# Design review: a nanobody against a single-stranded DNA-binding protein

The surface this nanobody covers is a stretch of beta strands and two loops, one carrying proline and serine, the other rich in tryptophan and arginine. It belongs to the single-stranded DNA-binding protein of Sphaerimonospora. All structures and binding outcomes here are computed estimates, and none has been measured.

Target sequence: MHRNEVVLVGRLSMEPVHRDLPSGNVLTQWRLAVRRPAGHPGCQRSDAVECATFDDSVRDMLDGWRLDDVVEVEGALRRRWWRGGNRYEVEVSTARRVEEE

Starting nanobody: EVQLVESGGGLVQPGGSLRLSCAASGSIIDDNDMAWYRQAPGKGRELVAGISDTGKTAYADSVKGRFTISRDNAKNTLYLQMNSLRPEDTAVYYCAFTPYYGAPDDLETYWGQGTLVTVSS

Predicted complex (target, then binder):
Amino acid sequence: MHRNEVVLVGRLSMEPVHRDLPSGNVLTQWRLAVRRPAGHPGCQRSDAVECATFDDSVRDMLDGWRLDDVVEVEGALRRRWWRGGNRYEVEVSTARRVEEE
Amino acid sequence: EVQLVESGGGLVQPGGSLRLSCAASGSIIDDNDMAWYRQAPGKGRELVAGISDTGKTAYADSVKGRFTISRDNAKNTLYLQMNSLRPEDTAVYYCAFTPYYGAPDDLETYWGQGTLVTVSS
Repeated sequence: MHRNEVVLVGRLSMEPVHRDLPSGNVLTQWRLAVRRPAGHPGCQRSDAVECATFDDSVRDMLDGWRLDDVVEVEGALRRRWWRGGNRYEVEVSTARRVEEE
Repeated sequence: EVQLVESGGGLVQPGGSLRLSCAASGSIIDDNDMAWYRQAPGKGRELVAGISDTGKTAYADSVKGRFTISRDNAKNTLYLQMNSLRPEDTAVYYCAFTPYYGAPDDLETYWGQGTLVTVSS
């Protein structure tokens, strides 16, 4: 019905960390650096994209990831509560390392 | 601003029941893992029950089968139904959550003021 789909390929800039929650869920969080397309001559920028999963099977997909690996994530954009306002993350449903061509 | 306000505590005999409520500001109940903790005199706070934003629940062994955590997102309210109460359930009960976001070392748990439950003859 509604559509919310995100696909990103980027460099792992924070390795996955895990936190046990009171519900019994495990929250896993990581970060990607995603380079922007060239906008101005000689100017390039990256975005830091927060990624998360509550799903054990997705967590298994992250096995062996190291800083600076190029990885692909698919998921949905989520707004999460934060004291200073809203924070957005990608809640990941699929993840894999990307092989160099 | 974060506001968590517990109510429903009181004095009850062993075997009795109470229902605790926690009124929360904004969409806190919807967006977070919520929990009830308790602190008995002279002891540390202990986790009693947790509920995820999707409704998954977990309970401390000492309360399984007797306590039920639930939420009503339309009312921004978290509940703890406590049945078959025992003297050892006497404690101040707190509604709490820890946001998903923040630096790992900066994650701060937010607590209500607490509501006293006393179980005695």

Numbering runs sequentially along each chain, without an antibody scheme. Swaps are always in the binder, and each variant is built on and compared with the current lead, initially the starting nanobody.

## G to L at position 50, F to W at 97, Y to F at 101

Binder G50 in CDR2 grazes target P22 and S23. In CDR3, F97 rests on target W81, and Y101 on target E50, R80, W82 and R87. Predicted affinity falls sharply. No reliable pose emerges, so the responsible swap is unclear.

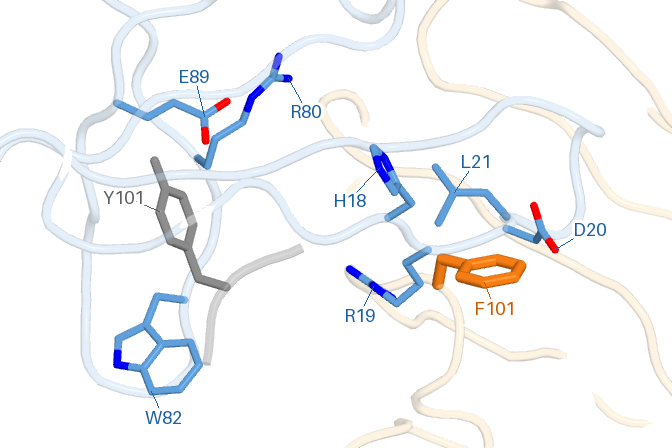
Y to F at position 101, overlaid on the earlier pose near target R80 and W82, with the old side chain gray, the new orange and the target blue. In every panel, a dashed line is a polar contact in that particular model; a bond that most other predictions lack is treated as absent in the text.

## G to H at position 50, F to Q at 97

Binder G50 lies beside target P22 and S23, while F97 meets target W81. Again the predicted loss is large, with no dependable pose. Histidine may crowd a spot where glycine fits, though losing the ring at 97 could contribute.

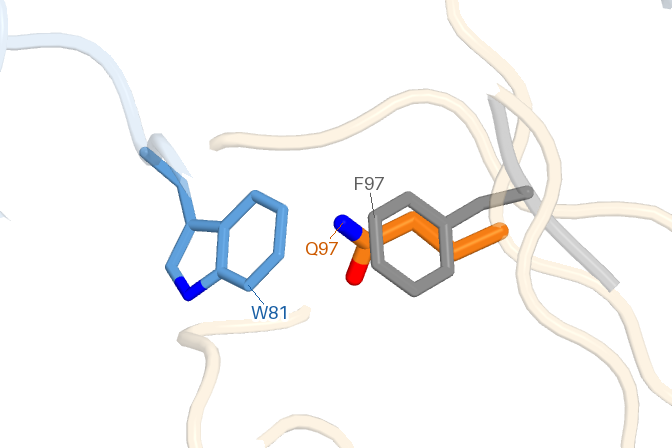
F to Q at position 97, overlaid on the earlier pose beside target W81.

## G to P at position 50, Y to R at 100, Y to F at 101

Alongside binder G50 and Y101, this variant changes Y100, which lies against target L21, L27, F54 and R80 and makes backbone hydrogen bonds to target R19 and Q29. Predicted affinity drops steeply, and placement becomes uncertain. Arginine plausibly suits this partly hydrophobic, partly positive patch poorly.

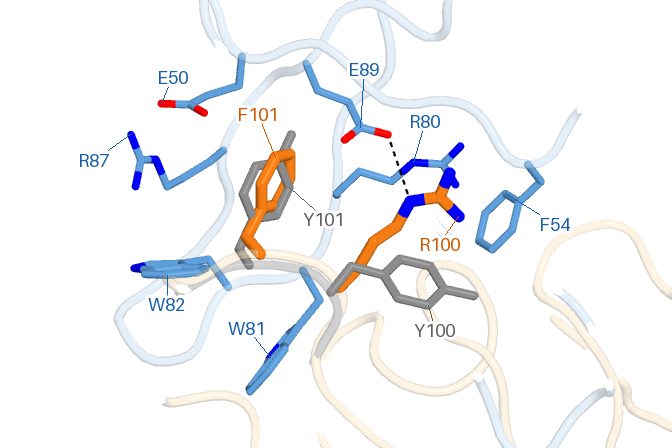
Y to R at position 100 and Y to F at 101, near target F54, R80 and W82.

## F to Y at position 97, P to K at 99, Y to D at 110

All three original residues touch target W81. Binder P99 also makes a backbone hydrogen bond to target R19, and Y110 reaches target R83. Predicted affinity holds about level, and the swaps are not kept.

The new residues have little or no contact, but the pose shifts: binder Y101 takes up target W81, and the P104 backbone bonds to target R19. These replacements may offset the losses.

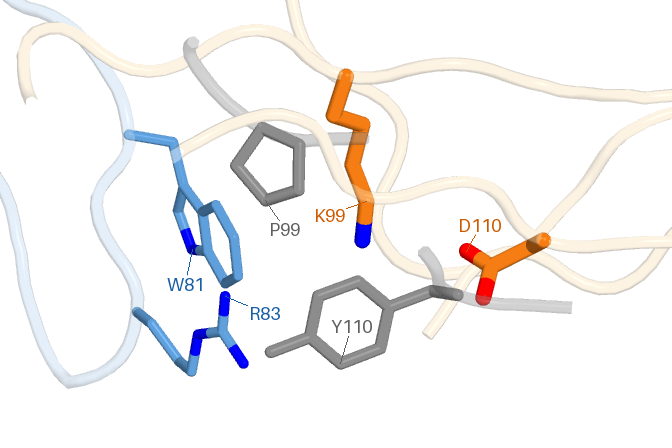
P to K at position 99 and Y to D at 110, with target W81 and R83.

## I to G at position 28, P to D at 104

Binder I28 in CDR1 leans on target W81, while P104 in CDR3 has no lasting contact. Predicted affinity rises, making this the current lead.

D104 packs against target M14 and forms a salt bridge with target R31. G28 only brushes target W81, but binder S27 now meets that ring, and binder D31 and N32 hydrogen-bond to target R80. The charge pair is a likely contributor, although the CDR1 rearrangement may matter too.

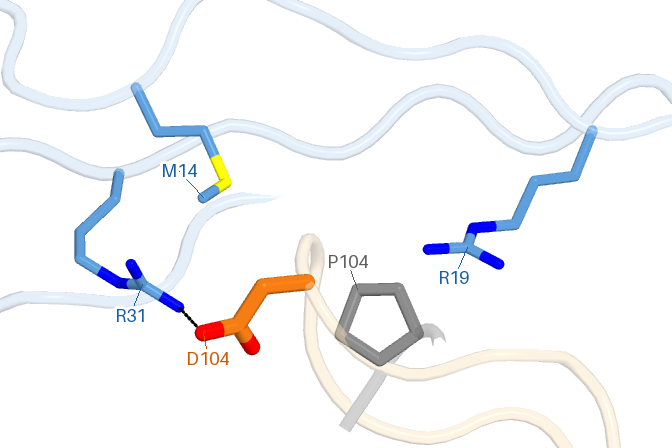
P to D at position 104 near target M14, R19 and R31, with the old binder overlaid on the new pose.

## Y to R at position 101, G to P at 102

Binder Y101 now contacts target W81, W82 and R83, with a backbone bond to target Q29. G102 skims target R19, Q29 and E50. The result is a large fall in predicted affinity.

R101 keeps target Q29 and W82, and P102 reaches target R87, but the CDR1 bonds to target R80 disappear, as does binder A103's contact with target W30. The pair may fit poorly with the surrounding loops as they stand.

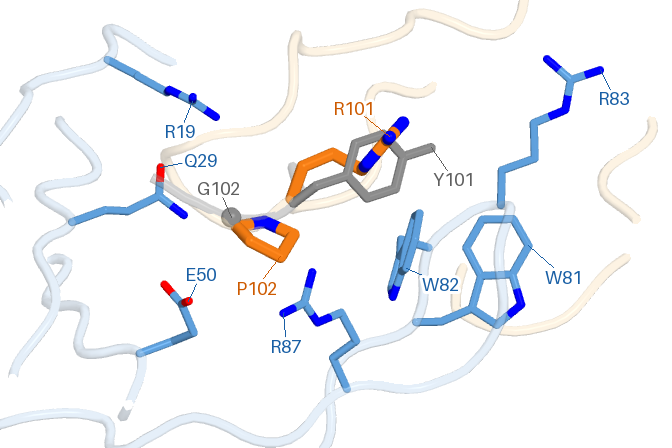
Y to R at position 101 and G to P at 102, near target Q29, W82 and R87.

## D to E at position 33, S to N at 52, G to A at 102

Binder D33 sits against target L21, P22 and S23, hydrogen-bonding to that serine's backbone and side chain. S52 lightly touches target S23 and N25, and G102 has only glancing contacts. Predicted affinity plunges, with no credible pose. Each swap adds bulk, and the longer acid may overshoot the geometry that aspartate satisfies.

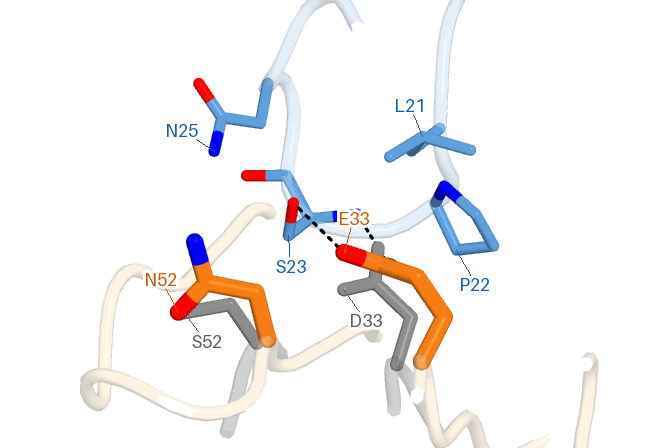
D to E at position 33 and S to N at 52, beside target P22, S23 and N25.

## G to Y at position 50, G to I at 102, D to Q at 105

Both binder glycines make faint contact, and the D105 backbone bonds to target R19. This variant falls far below the current lead in predicted affinity. It cannot be placed reliably, perhaps because large side chains lack room at the glycine sites.

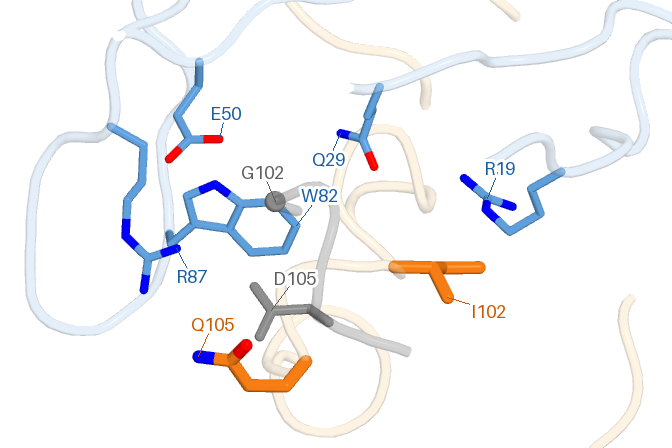
D to Q at position 105 and G to I at 102, near target R19, Q29 and W82.

## D to S at position 31, S to Q at 52, Y to A at 110

The binder's D31 backbone bonds to target R80. S52 brushes target S23 and N25, and Y110 brushes target W81 and R83. Predicted affinity falls heavily, leaving the pose unresolved. Crowding at 52 is one possible cause, but it is not tested alone.

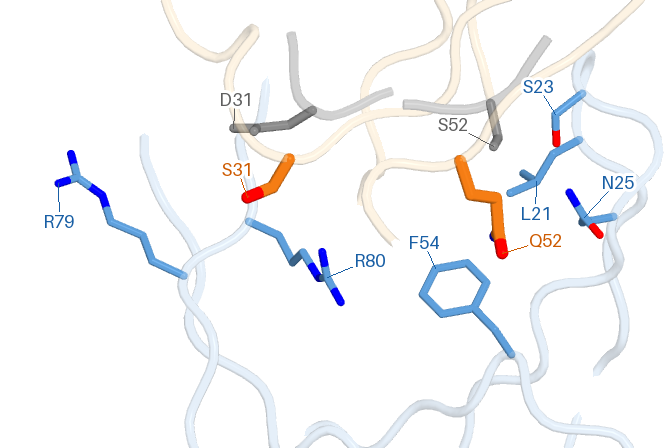
S to Q at position 52 and D to S at 31, with target S23, N25 and R80.

## I to N at position 51, G to L at 102, D to Y at 104

Binder I51 grazes target S23, G102 skims target R19, Q29 and E50, and D104 engages target M14 and R31. A steep fall in predicted affinity follows, without a trustworthy pose. Tyrosine cannot keep the salt bridge, and a polar residue at the usually buried position 51 may disturb the nanobody itself.

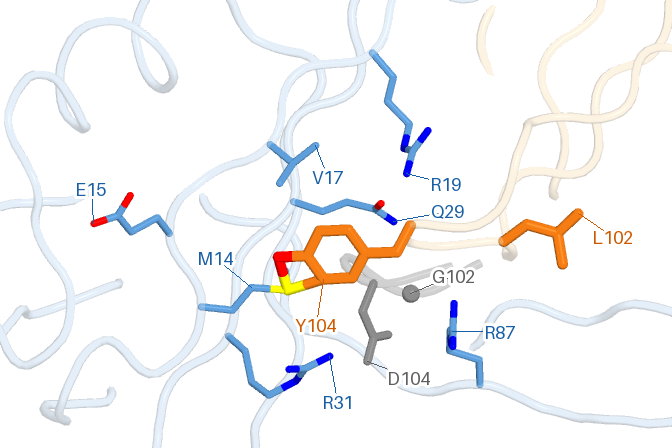
D to Y at position 104 and G to L at 102, near target M14, R19 and R31.

## P to G at position 99, E to W at 108

In CDR3, P99 rests on target W81 and E108 forms a salt bridge with target R83. Predicted affinity falls.

W108 lies against target W81 and R83, but G99 loses contact, and the bonds from binder N32 to target R80 and binder Y101 to target Q29 go. Added aromatic packing apparently fails to repay a lost charge pair and a looser loop.

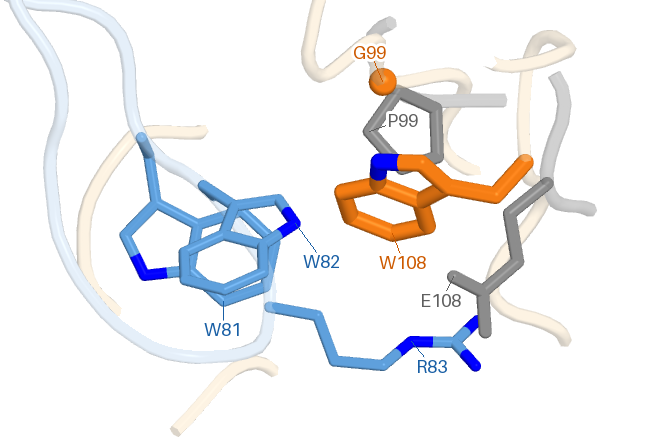
E to W at position 108 and P to G at 99, beside target W81 and R83.

## D to P at position 104, D to N at 105

Binder D104 touches target M14 and pairs with target R31, while the D105 backbone bonds to target R19. Here predicted affinity declines.

P104 merely grazes target R19, N105 has no stable contact, and binder D31, N32 and Y100 lose their bonds to target R80. Since proline is the starting residue, this supports a role for the acid at 104 without isolating it.

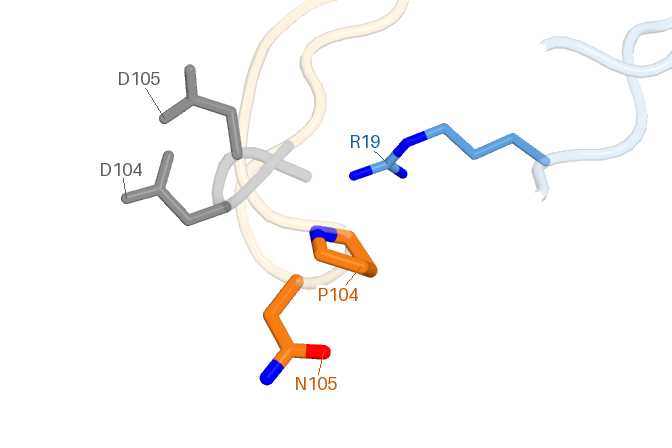
D to P at position 104 and D to N at 105 near target R19, with the old binder overlaid on the new pose.

## D to M at position 31, Y to T at 101, A to Q at 103

Binder D31 bonds to target R80, and Y101 spans target W81 to R83. A103 nestles against target M14, Q29 and W30, its backbone bonding to target R19. Predicted affinity is much lower.

M31 makes no lasting contact. T101 and Q103 retain their backbone bonds, but their packing shrinks to target W82 and M14 respectively. Thinner packing probably contributes.

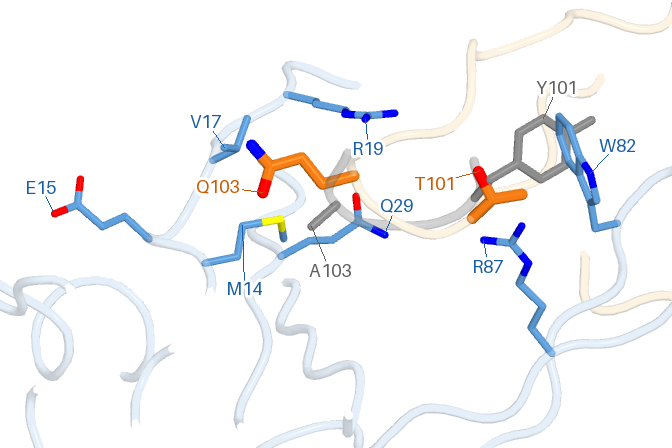
A to Q at position 103 and Y to T at 101, near target M14, R19 and W82.

## G to L at position 28, S to E at 52, Y to A at 101

Binder G28 brushes target W81, S52 borders target S23 and N25, and Y101 covers the target's tryptophan loop. Predicted affinity falls a long way, and no pose is convincing. Alanine offers little packing, and glutamate may be too large at 52.

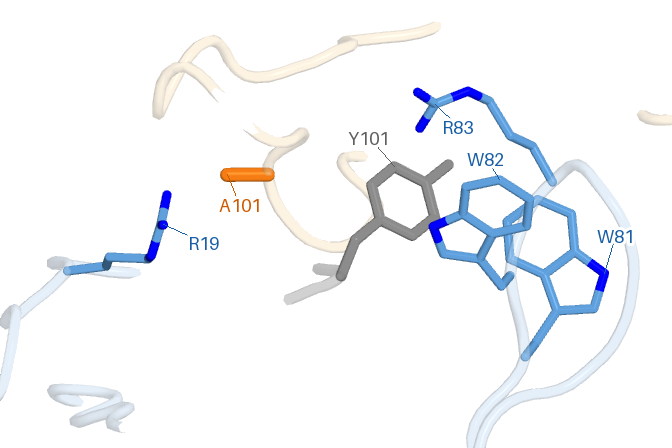
Y to A at position 101, overlaid on the earlier pose near target W81, W82 and R83.

## S to E at position 52, Y to L at 100, E to D at 108

Binder Y100 packs against target L27, F54 and R80 and hydrogen-bonds to target R80 and E89. E108 pairs with target R83, and S52 grazes target S23 and N25. The swaps sharply lower predicted affinity, leaving placement uncertain. Leucine lacks tyrosine's ring and hydroxyl, though either other swap could also be costly.

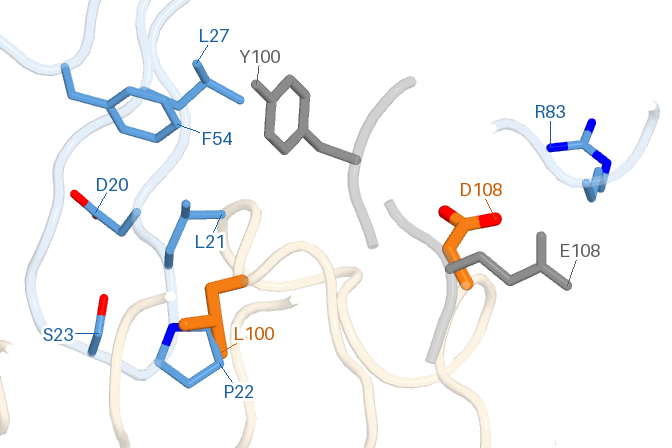
Y to L at position 100 and E to D at 108, overlaid on the earlier pose with target L27, F54 and R83.

## T to V at position 98, Y to R at 101, D to P at 106

In CDR3, T98 touches target P22, Y101 covers target W81 to R83, and D106 skims target R19. Predicted affinity rises, and this variant becomes the current lead.

V98 keeps target P22, and P106 stays peripheral. R101 retains target Q29 and W82, despite approaching the like-charged target R83. Binder Y100 gains a bond to target Q29, while bonds to target R80 are lost. These contacts do not readily explain the gain; valine may suit the nonpolar proline, and P106 may steady CDR3.

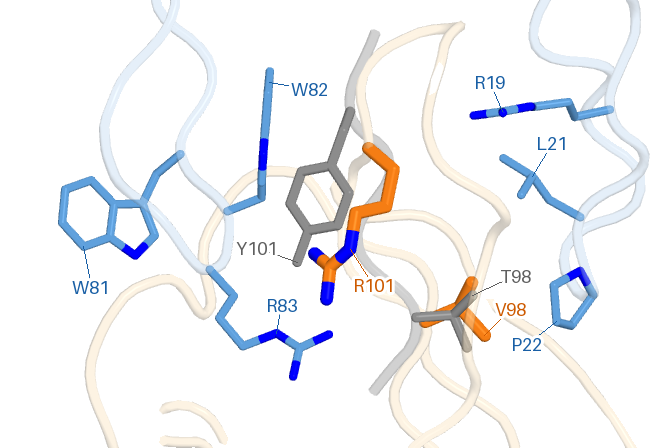
Y to R at position 101 and T to V at 98, near target P22, W82 and R83.

## N to G at position 32, G to P at 102, D to S at 105

Binder N32 now has no stable contact, and the G102 and D105 backbones bond to target R19. Together the swaps raise predicted affinity, and all carry forward.

Both backbone bonds survive, while P102 adds packing against target R80 and R87, and S105 against target W82. Binder D104 gains a salt bridge with target R87. Y100 gains target L21 but loses target L27 and its bonds to target Q29 and E89. Binder R101 and P102 fare badly in the earlier background, so their value seems to depend on the surrounding loops.

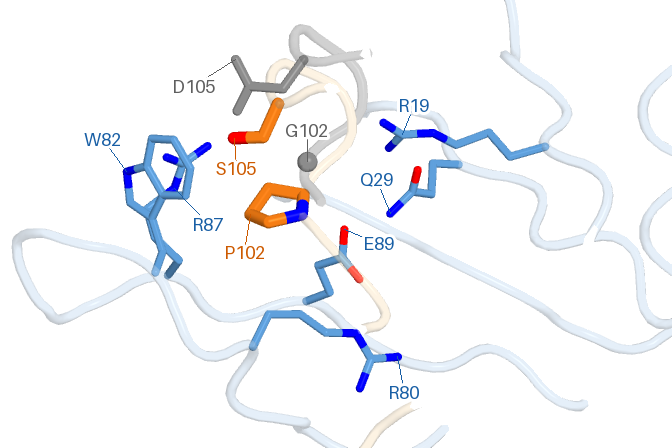
G to P at position 102 and D to S at 105, near target R19, R80, W82 and R87.

## S to G at position 27, G to E at 28, G to F at 50

Binder S27 rests on target W81, G28 brushes it, and G50 borders target P22 and S23. Predicted affinity tumbles, with no reliable pose. Every replacement of G50 shares this result, suggesting tight space, although each comes with other swaps.

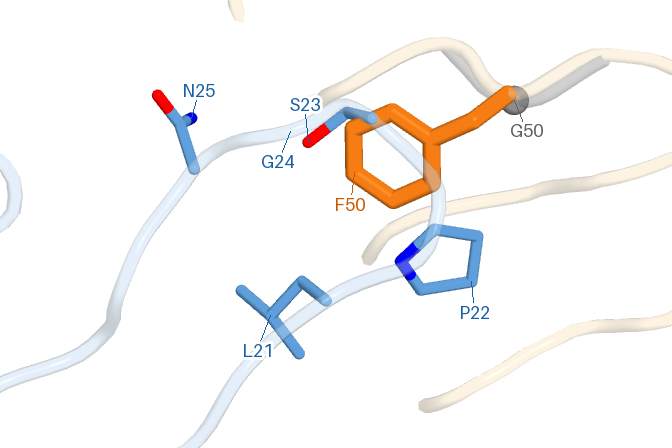
G to F at position 50, overlaid on the earlier pose beside target P22 and S23.

## G to L at position 28, P to L at 106

Binder G28 and P106 lightly touch target W81 and R19 respectively. Predicted affinity goes down.

L28 gains packing against target W81, while L106 has no stable contact. Binder P102 and S105 lose their backbone bonds to target R19, though P99 gains one. Proline at 106 may help by shaping the loop for its neighbors.

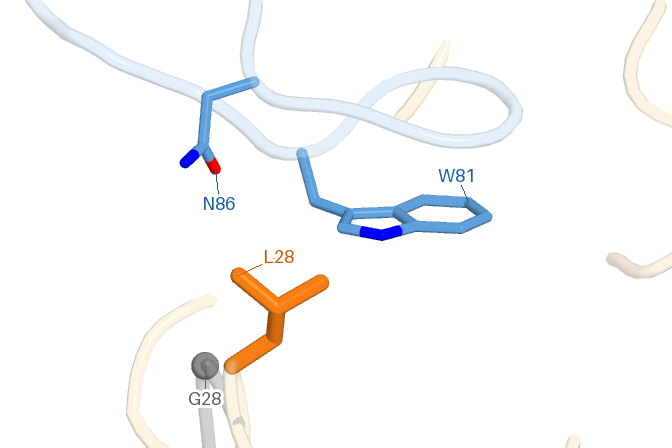
G to L at position 28, near target W81 and N86.

## The resulting design and what the target favors

The best design combines I to G at position 28, N to G at 32, T to V at 98, Y to R at 101, G to P at 102, P to D at 104, D to S at 105 and D to P at 106. Its predicted affinity is far above the start's, and its interface is modelled with confidence.

Final nanobody: EVQLVESGGGLVQPGGSLRLSCAASGSGIDDGDMAWYRQAPGKGRELVAGISDTGKTAYADSVKGRFTISRDNAKNTLYLQMNSLRPEDTAVYYCAFVPYRPADSPLETYWGQGTLVTVSS

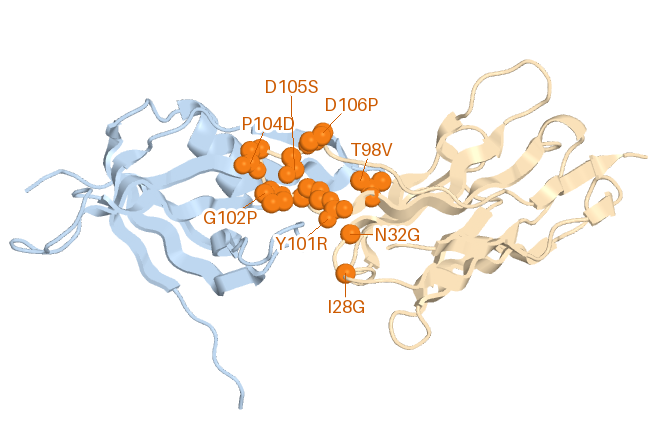
The whole final complex, target pale blue and binder pale orange, with side chains that differ from the start as orange spheres.

Around target P22 and S23, the predictions favor a close fit: aspartate at binder position 33 for hydrogen bonds, nonpolar A35, L47, A58 and V98 for packing, and K56 reaching target N25. Binder G50 and S52 appear best left small, since every variant changing either loses a reliable pose, albeit alongside other swaps.

In CDR3, they favor aromatic Y100 against target L21, F54 and R80, compact A103 against target Q29, and a loop that presents the backbones of R101, P102 and S105 to target R19, probably helped by P106. Acids at binder positions 31 and 104 pair with target R80 and R87, while small S27 and S105 meet target W81 and W82.

The predictions argue against bulk at binder positions 50 and 52, replacing Y100, removing the acid at 104, and trading loop prolines for extra packing on target W81. They support R101 and P102 together only with their accompanying swaps, so that set is best carried as a whole.